Our target is the toxin CcdB from Alphaproteobacteria: MARFDVHRDRDGSLLLDVQTDSLPYLAIRLMVPLFAIEVAPHPLIATLNPVFQFAGGEVAMMTQYAGAVPQKVLGPVLGSLAAEACAIGRALDMLITGI

Our starting antibody Fv, numbered sequentially along its heavy (H:) and light (L:) chains, is: VH: EVQLQESGPSLVKPSQTLSLTCSVTGDSKKRASRSWIRKFPGNKLEYMGYISYSERTFYHPSLKSRISITRDTSKNQYYLQLNSVTTEDTATYYCARGGFGYWGQGTSVTVSS VL: DIVLTQSPATLSVTPGDSVSLSCRASQSVFRLLHWYQQKSHESPRLLIKYATELVSGIPSRFSGSGSGTDFTLSINSVETEDFGMYFCQQTATKPTTFGGGTKLEIK

The two are predicted to dock like this:
């Protein structure tokens, strides 16, 4: 369980873990849905909703849909978006602080 | 029903440019990326690159100096251009939708003098 | 590039046998490993995604297991339509790469 892990949710959705690794013992993780680009609501807001390559396709980070998810109900980790840390951080900053 | 179909020449001479078209029908998901993959004699598959819905591209580093992937959204067509071909480019070429659940039937290209 | 090594290269079996095909990655690909079938004169057909998820419409005799570097495709009670090539693919790191394939043949 690490920040930037992408989890497969029970309904087949993808959830990006954005919670700091400094809080590993919390039972709740802050998660952001990743929508396949072909079904993501448009228009996307550039810095807020970055698009990444994941699993051979493109996904949009739907930052404004962030939510708390209990660890025990998270599905398996499929992979990681750690390589996109800067863009993910900017999206979260935009949502929370407007910068 | 989503269908992808590759078309283009079956024979190209060395040093020429290979140009292929992927025609897509029945796909209402116009935002999906499109990829090109080739299969060499001996069953080795090589990913070549993609074009995104916003026309951003990725090219395999070994091909980056000679590959171009473009599209015409009004025709729902995707194009592969591979410059300066050699006999080592002889392969069956496929287009695929992102996620790789849909592949074209493939088109065989031979590079020969 | 992540190298995917498939073994065996060829597997000869009688219909009704159960088989396992191996794919080993040169570094961890997490669960971003997918399995394809390709029959003669056909395009690749996606069977299993994310190492273990059976694609809709694929017979339940197919299953996948593994994570990290070691992956297995299993076919329980091979049927005559199952003969052909099987490939693994990783999508964890660009460029995506494919294994060299396993040929499943009769006898």
């Amino acid at each position: 369980m690490a920040r930037f892990d992408v989890h497969r949710d029970r309904d087949g959705s993808l959830l990006l873990d954005v919670q700091t690794d400094s809080l590993p013992y919390l039972a709740i993780r802050l998660m952001v849905p990743l929508f396949a680009i072909e079904v993501a609501p448009h228009p996307l807001i550039a810095t807020l909703n970055p698009v990444f390559q994941f699993a051979g396709g493109e996904v949009a980070m739907m930052t404004q849909y962030a939510g708390a998810v209990p660890q025990k109900v998270l599905g398996p980790v499929l992979g990681s978006l750690a390589a996109e840390a800067c863009a993910i951080g900017r999206a979260l900053d935009m949502l929370i602080t407007g910068i | 029903e989503v269908q992808l179909q590759e078309s283009g020449p079956s024979l190209v001479k060395p040093s020429q440019t290979l140009s292929l078209t992927c025609s897509v029908t029945g796909d209402s998901k116009k935002r999906a990326s499109r990829s090109w993959i080739r299969k060499f004699p001996g069953n080795k598959l090589e990913y070549m690159g993609y074009i995104s819905y916003s026309e951003r591209t990725f090219y395999h580093p070994s091909l980056k100096s000679r590959i171009s992937i473009t599209r015409d959204t009004s025709k729902n067509q995707y194009y592969l251009q591979l410059n300066s071909v050699t006999t080592e480019d002889t392969a069956t070429y496929y287009c695929a939708r992102g996620g790789f659940g849909y592949w074209g039937q493939g088109t065989s290209v031979t590079v020969s003098s | 590039d992540i190298v995917l090594t498939q073994s065996p290269a060829t597997l000869s079996v009688t219909p009704g046998d159960s088989v396992s095909l191996s794919c080993r990655a040169s570094q961890s690909v997490f669960r971003l490993l997918h399995w394809y079938q390709q029959k003669s004169h056909e395009s690749p057909r996606l069977l299993i995604k994310y190492a273990t998820e059976l694609v809709s419409g694929i017979p339940s005799r197919f299953s996948g297991s593994g994570s990290g570097t070691d992956f297995t495709l299993s076919i329980n009670s091979v049927e005559t339509e199952d003969f052909g090539m099987y490939f693994c693919q990783q999508t964890a790191t660009k460029p995506t790469t494919f294994g060299g394939g396993t040929k499943l043949e009769i006898k």

All structures and binding effects here are computed and would need confirming by experiment.

## Step 1: H:R31Y and L:Y50S

The short version for H:R31Y in CDR-H1 with L:Y50S in CDR-L2: likely worse binding. Using unprefixed names for target residues, H:R31 hydrogen-bonds to H42, whereas tyrosine turns to I37 and L44. Serine bonds to the A55 backbone but gives up the L:Y50 ring's packing on R8, A55 and L78. The pose shifts, and either mutation could be responsible. Our starting design remains the baseline.

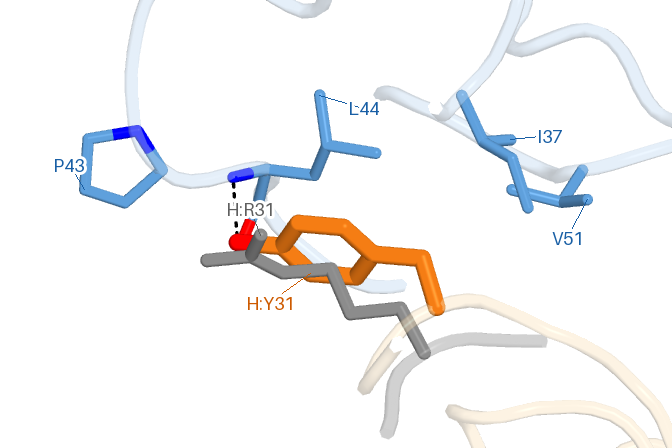
H:R31Y near target I37 and L44, with the old binder overlaid on the new pose, the old side chain gray, the new orange and the target blue. In every panel, a dashed line is a polar contact in that particular model; the text goes by what most predictions agree on, which may be fewer bonds.

## Step 2: L:F30M and L:L32R

Assuming CDR-L1 acquires L:F30M and L:L32R, we predict a far less stable complex. In the baseline, L:F30 rests on G79, while L:L32 nestles against F54, A55, L78 and G79. A charge in that nonpolar patch is plausibly costly, but the variant cannot be placed reliably enough to check. We keep neither mutation.

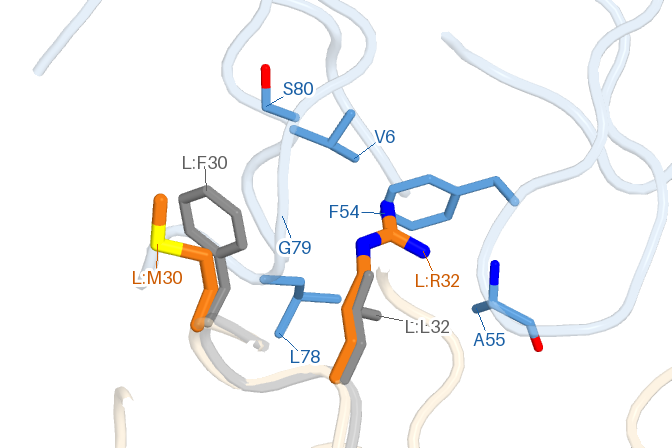
L:L32R and L:F30M overlaid on the earlier pose, near target F54, A55, L78 and G79.

## Step 3: L:F30M

Now we evaluate L:F30M alone, and this binder is predicted to bind more strongly than the baseline. Methionine retains the G79 contact and adds V77, perhaps because a flexible chain follows this surface better than a rigid ring. That points to arginine as the trouble in step 2. L:M30 joins the baseline.

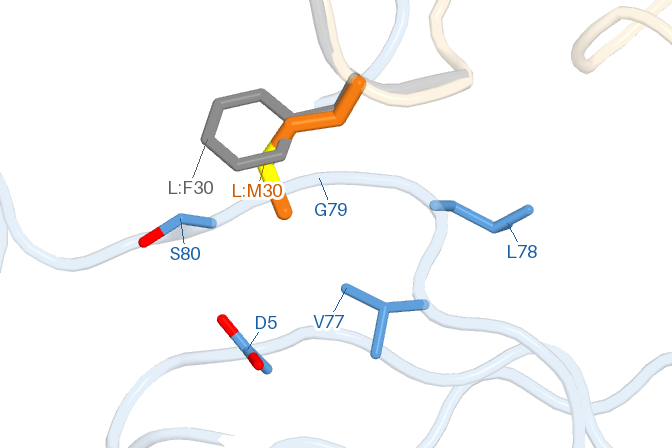
L:F30M beside target V77, L78 and G79.

## Step 4: H:R31Q and L:R31Y

For H:R31Q in CDR-H1 with L:R31Y in CDR-L1, the short version is likely much worse binding. Glutamine loses the arginine's hold on H42 and finds no lasting partner. The light-chain tyrosine keeps its backbone hydrogen bond to L78 but loses P76. Both arginines may be valuable for their reach, and a new H:R97 salt bridge to E38 does not compensate. The baseline stands.

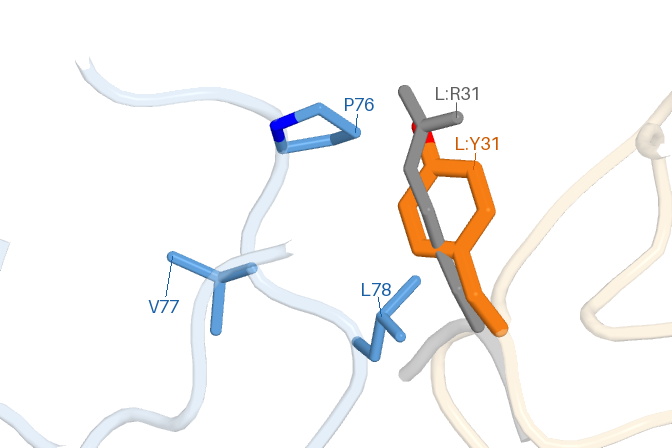
L:R31Y beside target P76, V77 and L78.

## Step 5: H:Y50H

If CDR-H2 takes H:Y50H, we expect a complex about as stable as before. Both rings lie against Q53, and histidine adds a hydrogen bond to it. An extra bond need not pay, since polar groups must shed water to form it. We stay with tyrosine.

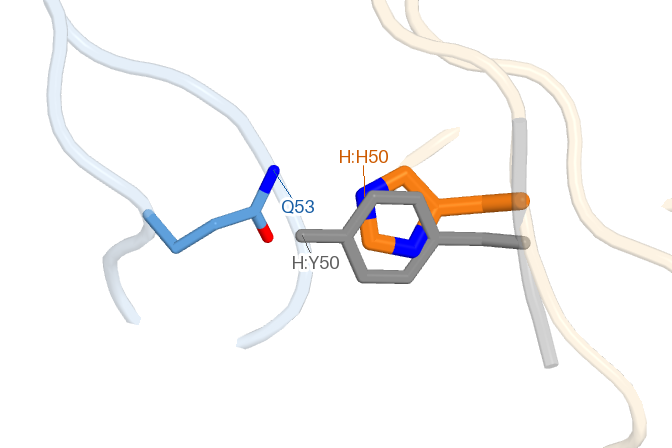
H:Y50H next to target Q53.

## Step 6: H:A32S and L:P95L

Next we evaluate H:A32S in CDR-H1 with L:P95L in CDR-L3, and predicted binding is stronger. Serine packs on E38 as alanine did, bringing a hydroxyl that could suit the carboxylate. Neither residue at L:95 steadily touches the target, while H:Y53 gains a backbone hydrogen bond to E58. These contacts do not settle which mutation helps, and both enter the baseline.

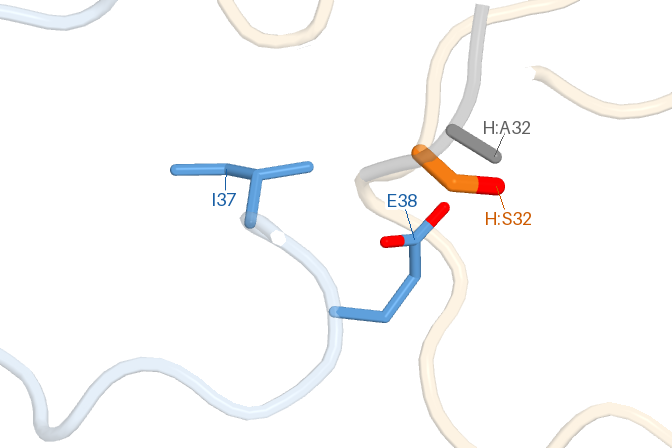
H:A32S beside target I37 and E38.

## Step 7: H:Y50G and L:Y50H

The short version for H:Y50G and L:Y50H, one in each chain's second CDR: likely far worse binding. Glycine abandons Q53 altogether. Histidine keeps L78 but loses the light-chain tyrosine's packing on R8 and A55. Both sites lose aromatic surface, so we cannot apportion the cost. Both tyrosines stay.

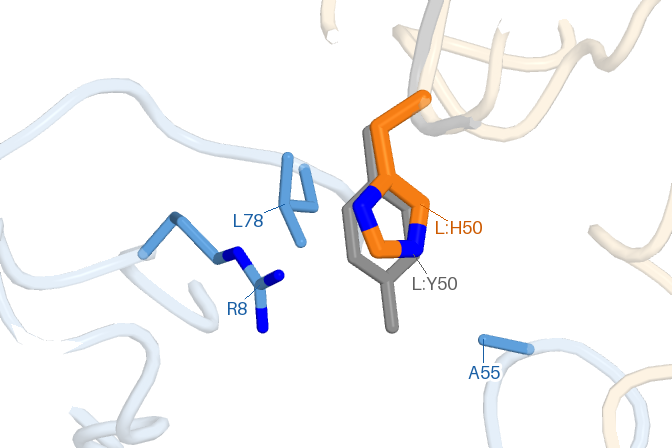
L:Y50H near target R8, A55 and L78.

## Step 8: H:Y53N and L:T91L

Given H:Y53N in CDR-H2 and L:T91L in CDR-L3, the modelled complex is about as stable as the baseline. Asparagine only grazes E58, where tyrosine made a backbone hydrogen bond and also packed on I37. Leucine retains the threonine's A55 contact but not G56. These positions may be tolerant, or their effects may offset each other. We adopt neither.

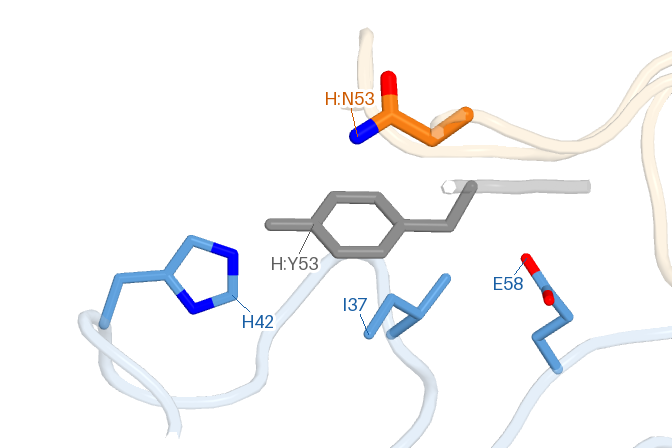
H:Y53N near target I37, H42 and E58.

## Step 9: H:G99Y and L:Y50H

We evaluate H:G99Y in CDR-H3 together with L:Y50H, and predict much weaker binding. The new tyrosine preserves the glycine's backbone hydrogen bond to G56 and adds packing on Q53, G56 and G57. Histidine again holds only L78, and L:L32 loses G79. Sharing L:Y50H with step 7 makes that mutation a suspect, though it is not isolated. The baseline is unchanged.

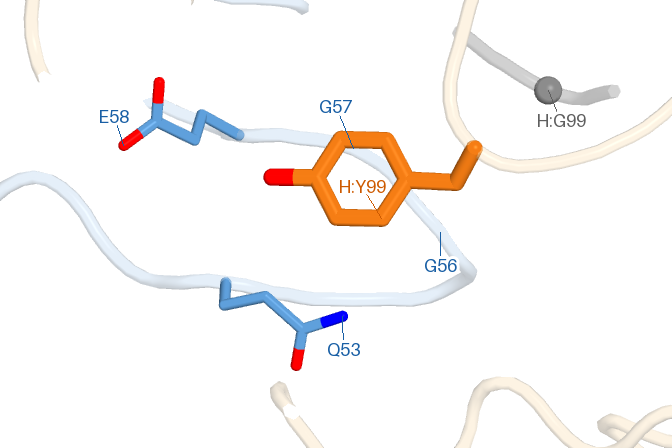
H:G99Y near target Q53, G56 and G57, with the old binder overlaid on the new pose.

## Step 10: H:S32D and H:S52L

In short, H:S32D in CDR-H1 with H:S52L in CDR-H2 likely worsens binding. Aspartate puts a negative charge beside E38, inviting repulsion. Leucine packs on Q53 and E58, where serine only brushed E58, and H:S54 gains hydrogen bonds to E58. Yet H:F100 loses G56, and both L:L32 and L:Y50 lose A55. We leave this pair behind.

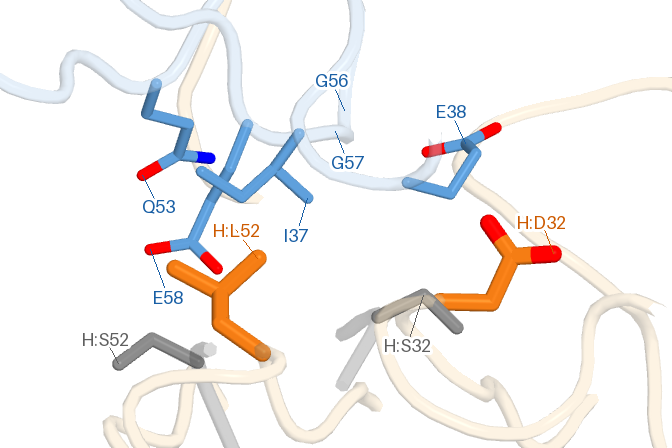
H:S52L and H:S32D near target E38, Q53 and E58.

## Step 11: H:G98A and H:G99Y

Assuming CDR-H3 acquires H:G98A and H:G99Y, the complex should be more stable in our predictions. Alanine, like the glycine before it, makes only glancing contact. Tyrosine keeps the G56 backbone bond, covers A55, G56 and G57, and hydrogen-bonds to the E58 backbone. A flat ring plausibly suits this stretch, where glycines leave the main chain accessible. Alanine may also help by stiffening the loop. Both join the baseline.

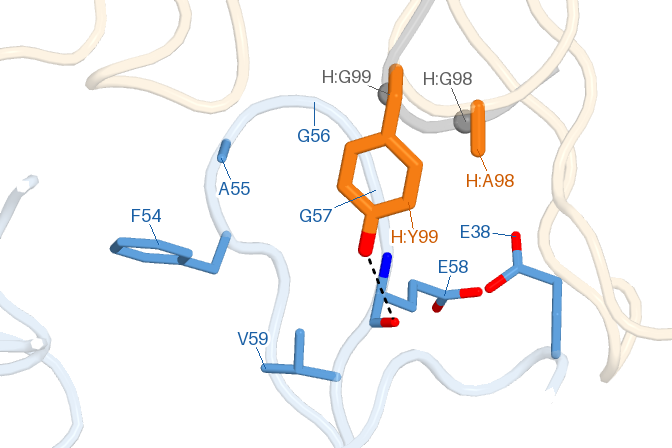
H:G99Y and H:G98A beside target A55, G56, G57 and E58.

## Step 12: H:F100L

Evaluating H:F100L, also in CDR-H3, we predict far weaker binding. Phenylalanine lies against G56, whereas leucine merely skims A55. Next door, H:Y99 loses its A55 packing and G56 backbone bond. This single mutation suggests that the ring both touches the target and props up the loop. Phenylalanine stays.

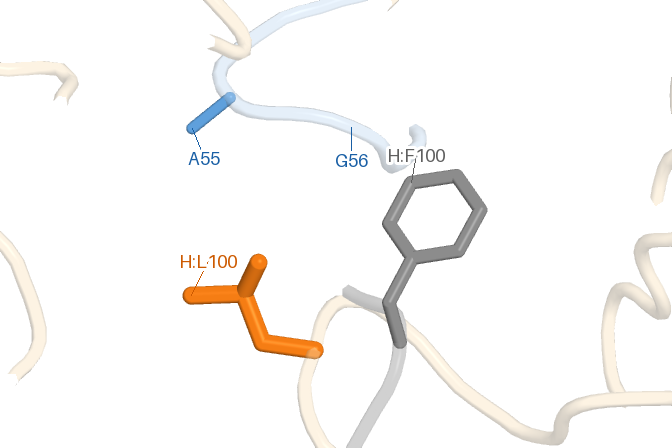
H:F100L near target A55 and G56.

## Step 13: H:A98G and H:Y99R

The short version for H:A98G with H:Y99R in CDR-H3: likely much worse binding. Glycine just brushes G56. Arginine keeps its backbone bond and packing there and hydrogen-bonds to Q53, but loses the tyrosine's contacts with A55, G57 and E58. L:K94 also leaves Q53. Length alone seems no substitute for a ring, though the restored glycine may share the cost. We keep the baseline.

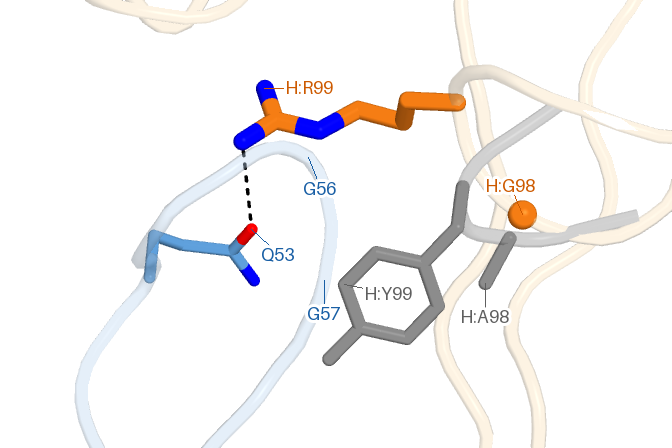
H:Y99R and H:A98G near target Q53, G56 and G57, with the old binder overlaid on the new pose.

## Step 14: H:S32L and H:Y53H

With H:S32L in CDR-H1 and H:Y53H in CDR-H2, we expect a far less stable complex. In the current baseline, serine hydrogen-bonds to E38, which leucine's side chain cannot do. Histidine still packs on I37, as tyrosine did. Elsewhere, H:K29 loses E38 and H:Y99 loses G56, so leucine's bulk may be displacing nearby loops. Neither mutation is kept.

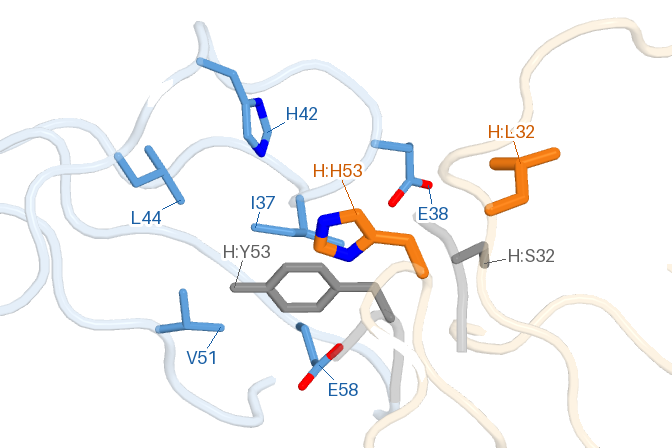
H:Y53H and H:S32L near target I37, E38 and H42.

## Step 15: L:L32G

We evaluate L:L32G in CDR-L1, and predicted binding falls far below the baseline. Leucine fills the patch formed by F54, A55, L78 and G79, while glycine hardly reaches L78. The effect spreads, as H:Y99 loses its hydrogen bonds to G56 and E58 despite new heavy-chain contacts elsewhere. Leucine looks like an anchor, and we retain it.

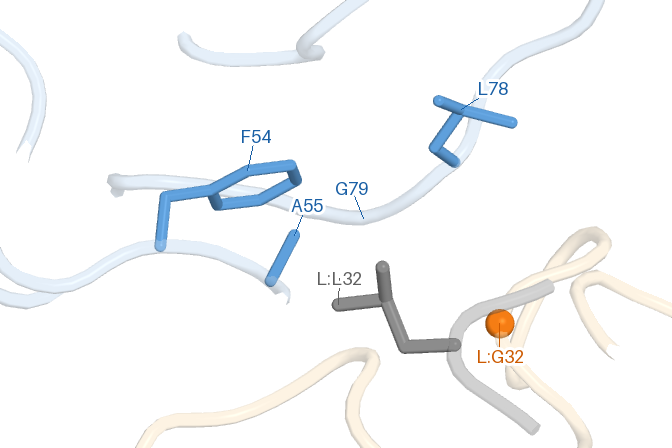
L:L32G near target F54, A55, L78 and G79.

## What the target wants

Our best design comes from step 11 and carries H:A32S, H:G98A, H:G99Y, L:F30M and L:P95L. It has a confidently modelled interface and far better predicted binding than the start.

Its sequence is: VH: EVQLQESGPSLVKPSQTLSLTCSVTGDSKKRSSRSWIRKFPGNKLEYMGYISYSERTFYHPSLKSRISITRDTSKNQYYLQLNSVTTEDTATYYCARAYFGYWGQGTSVTVSS VL: DIVLTQSPATLSVTPGDSVSLSCRASQSVMRLLHWYQQKSHESPRLLIKYATELVSGIPSRFSGSGSGTDFTLSINSVETEDFGMYFCQQTATKLTTFGGGTKLEIK

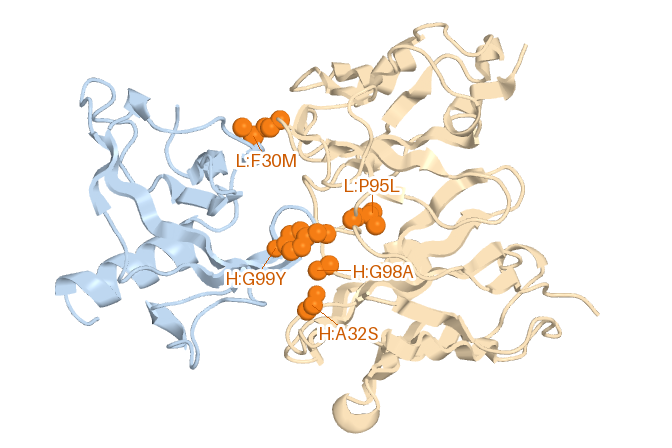
The final complex, with the target pale blue, the binder pale orange and side chains that differ from the start as orange spheres.

The predictions favor a binder that covers the target's A55–G57 turn and the neighboring L78 strand. The clearest evidence comes from single mutations: leucine at L:32 for the nonpolar patch, phenylalanine at H:100 against G56, and methionine at L:30 against V77 and G79.

Paired mutations add less certain support for tyrosine at H:99, with alanine before it, and for tyrosine at L:50 against R8 and L78. They also favor a small, neutral hydrogen-bond donor at H:32 beside E38, and arginines at H:31 and L:31 reaching H42 and P76. At H:50, either tyrosine or histidine suits Q53.

The predictions argue against charging or emptying L:32, shrinking the rings at H:100 or L:50, and placing an acidic or bulky side chain at H:32. Above all, they favor preserving this central packing and the backbone bond to G56 over collecting extra hydrogen bonds elsewhere.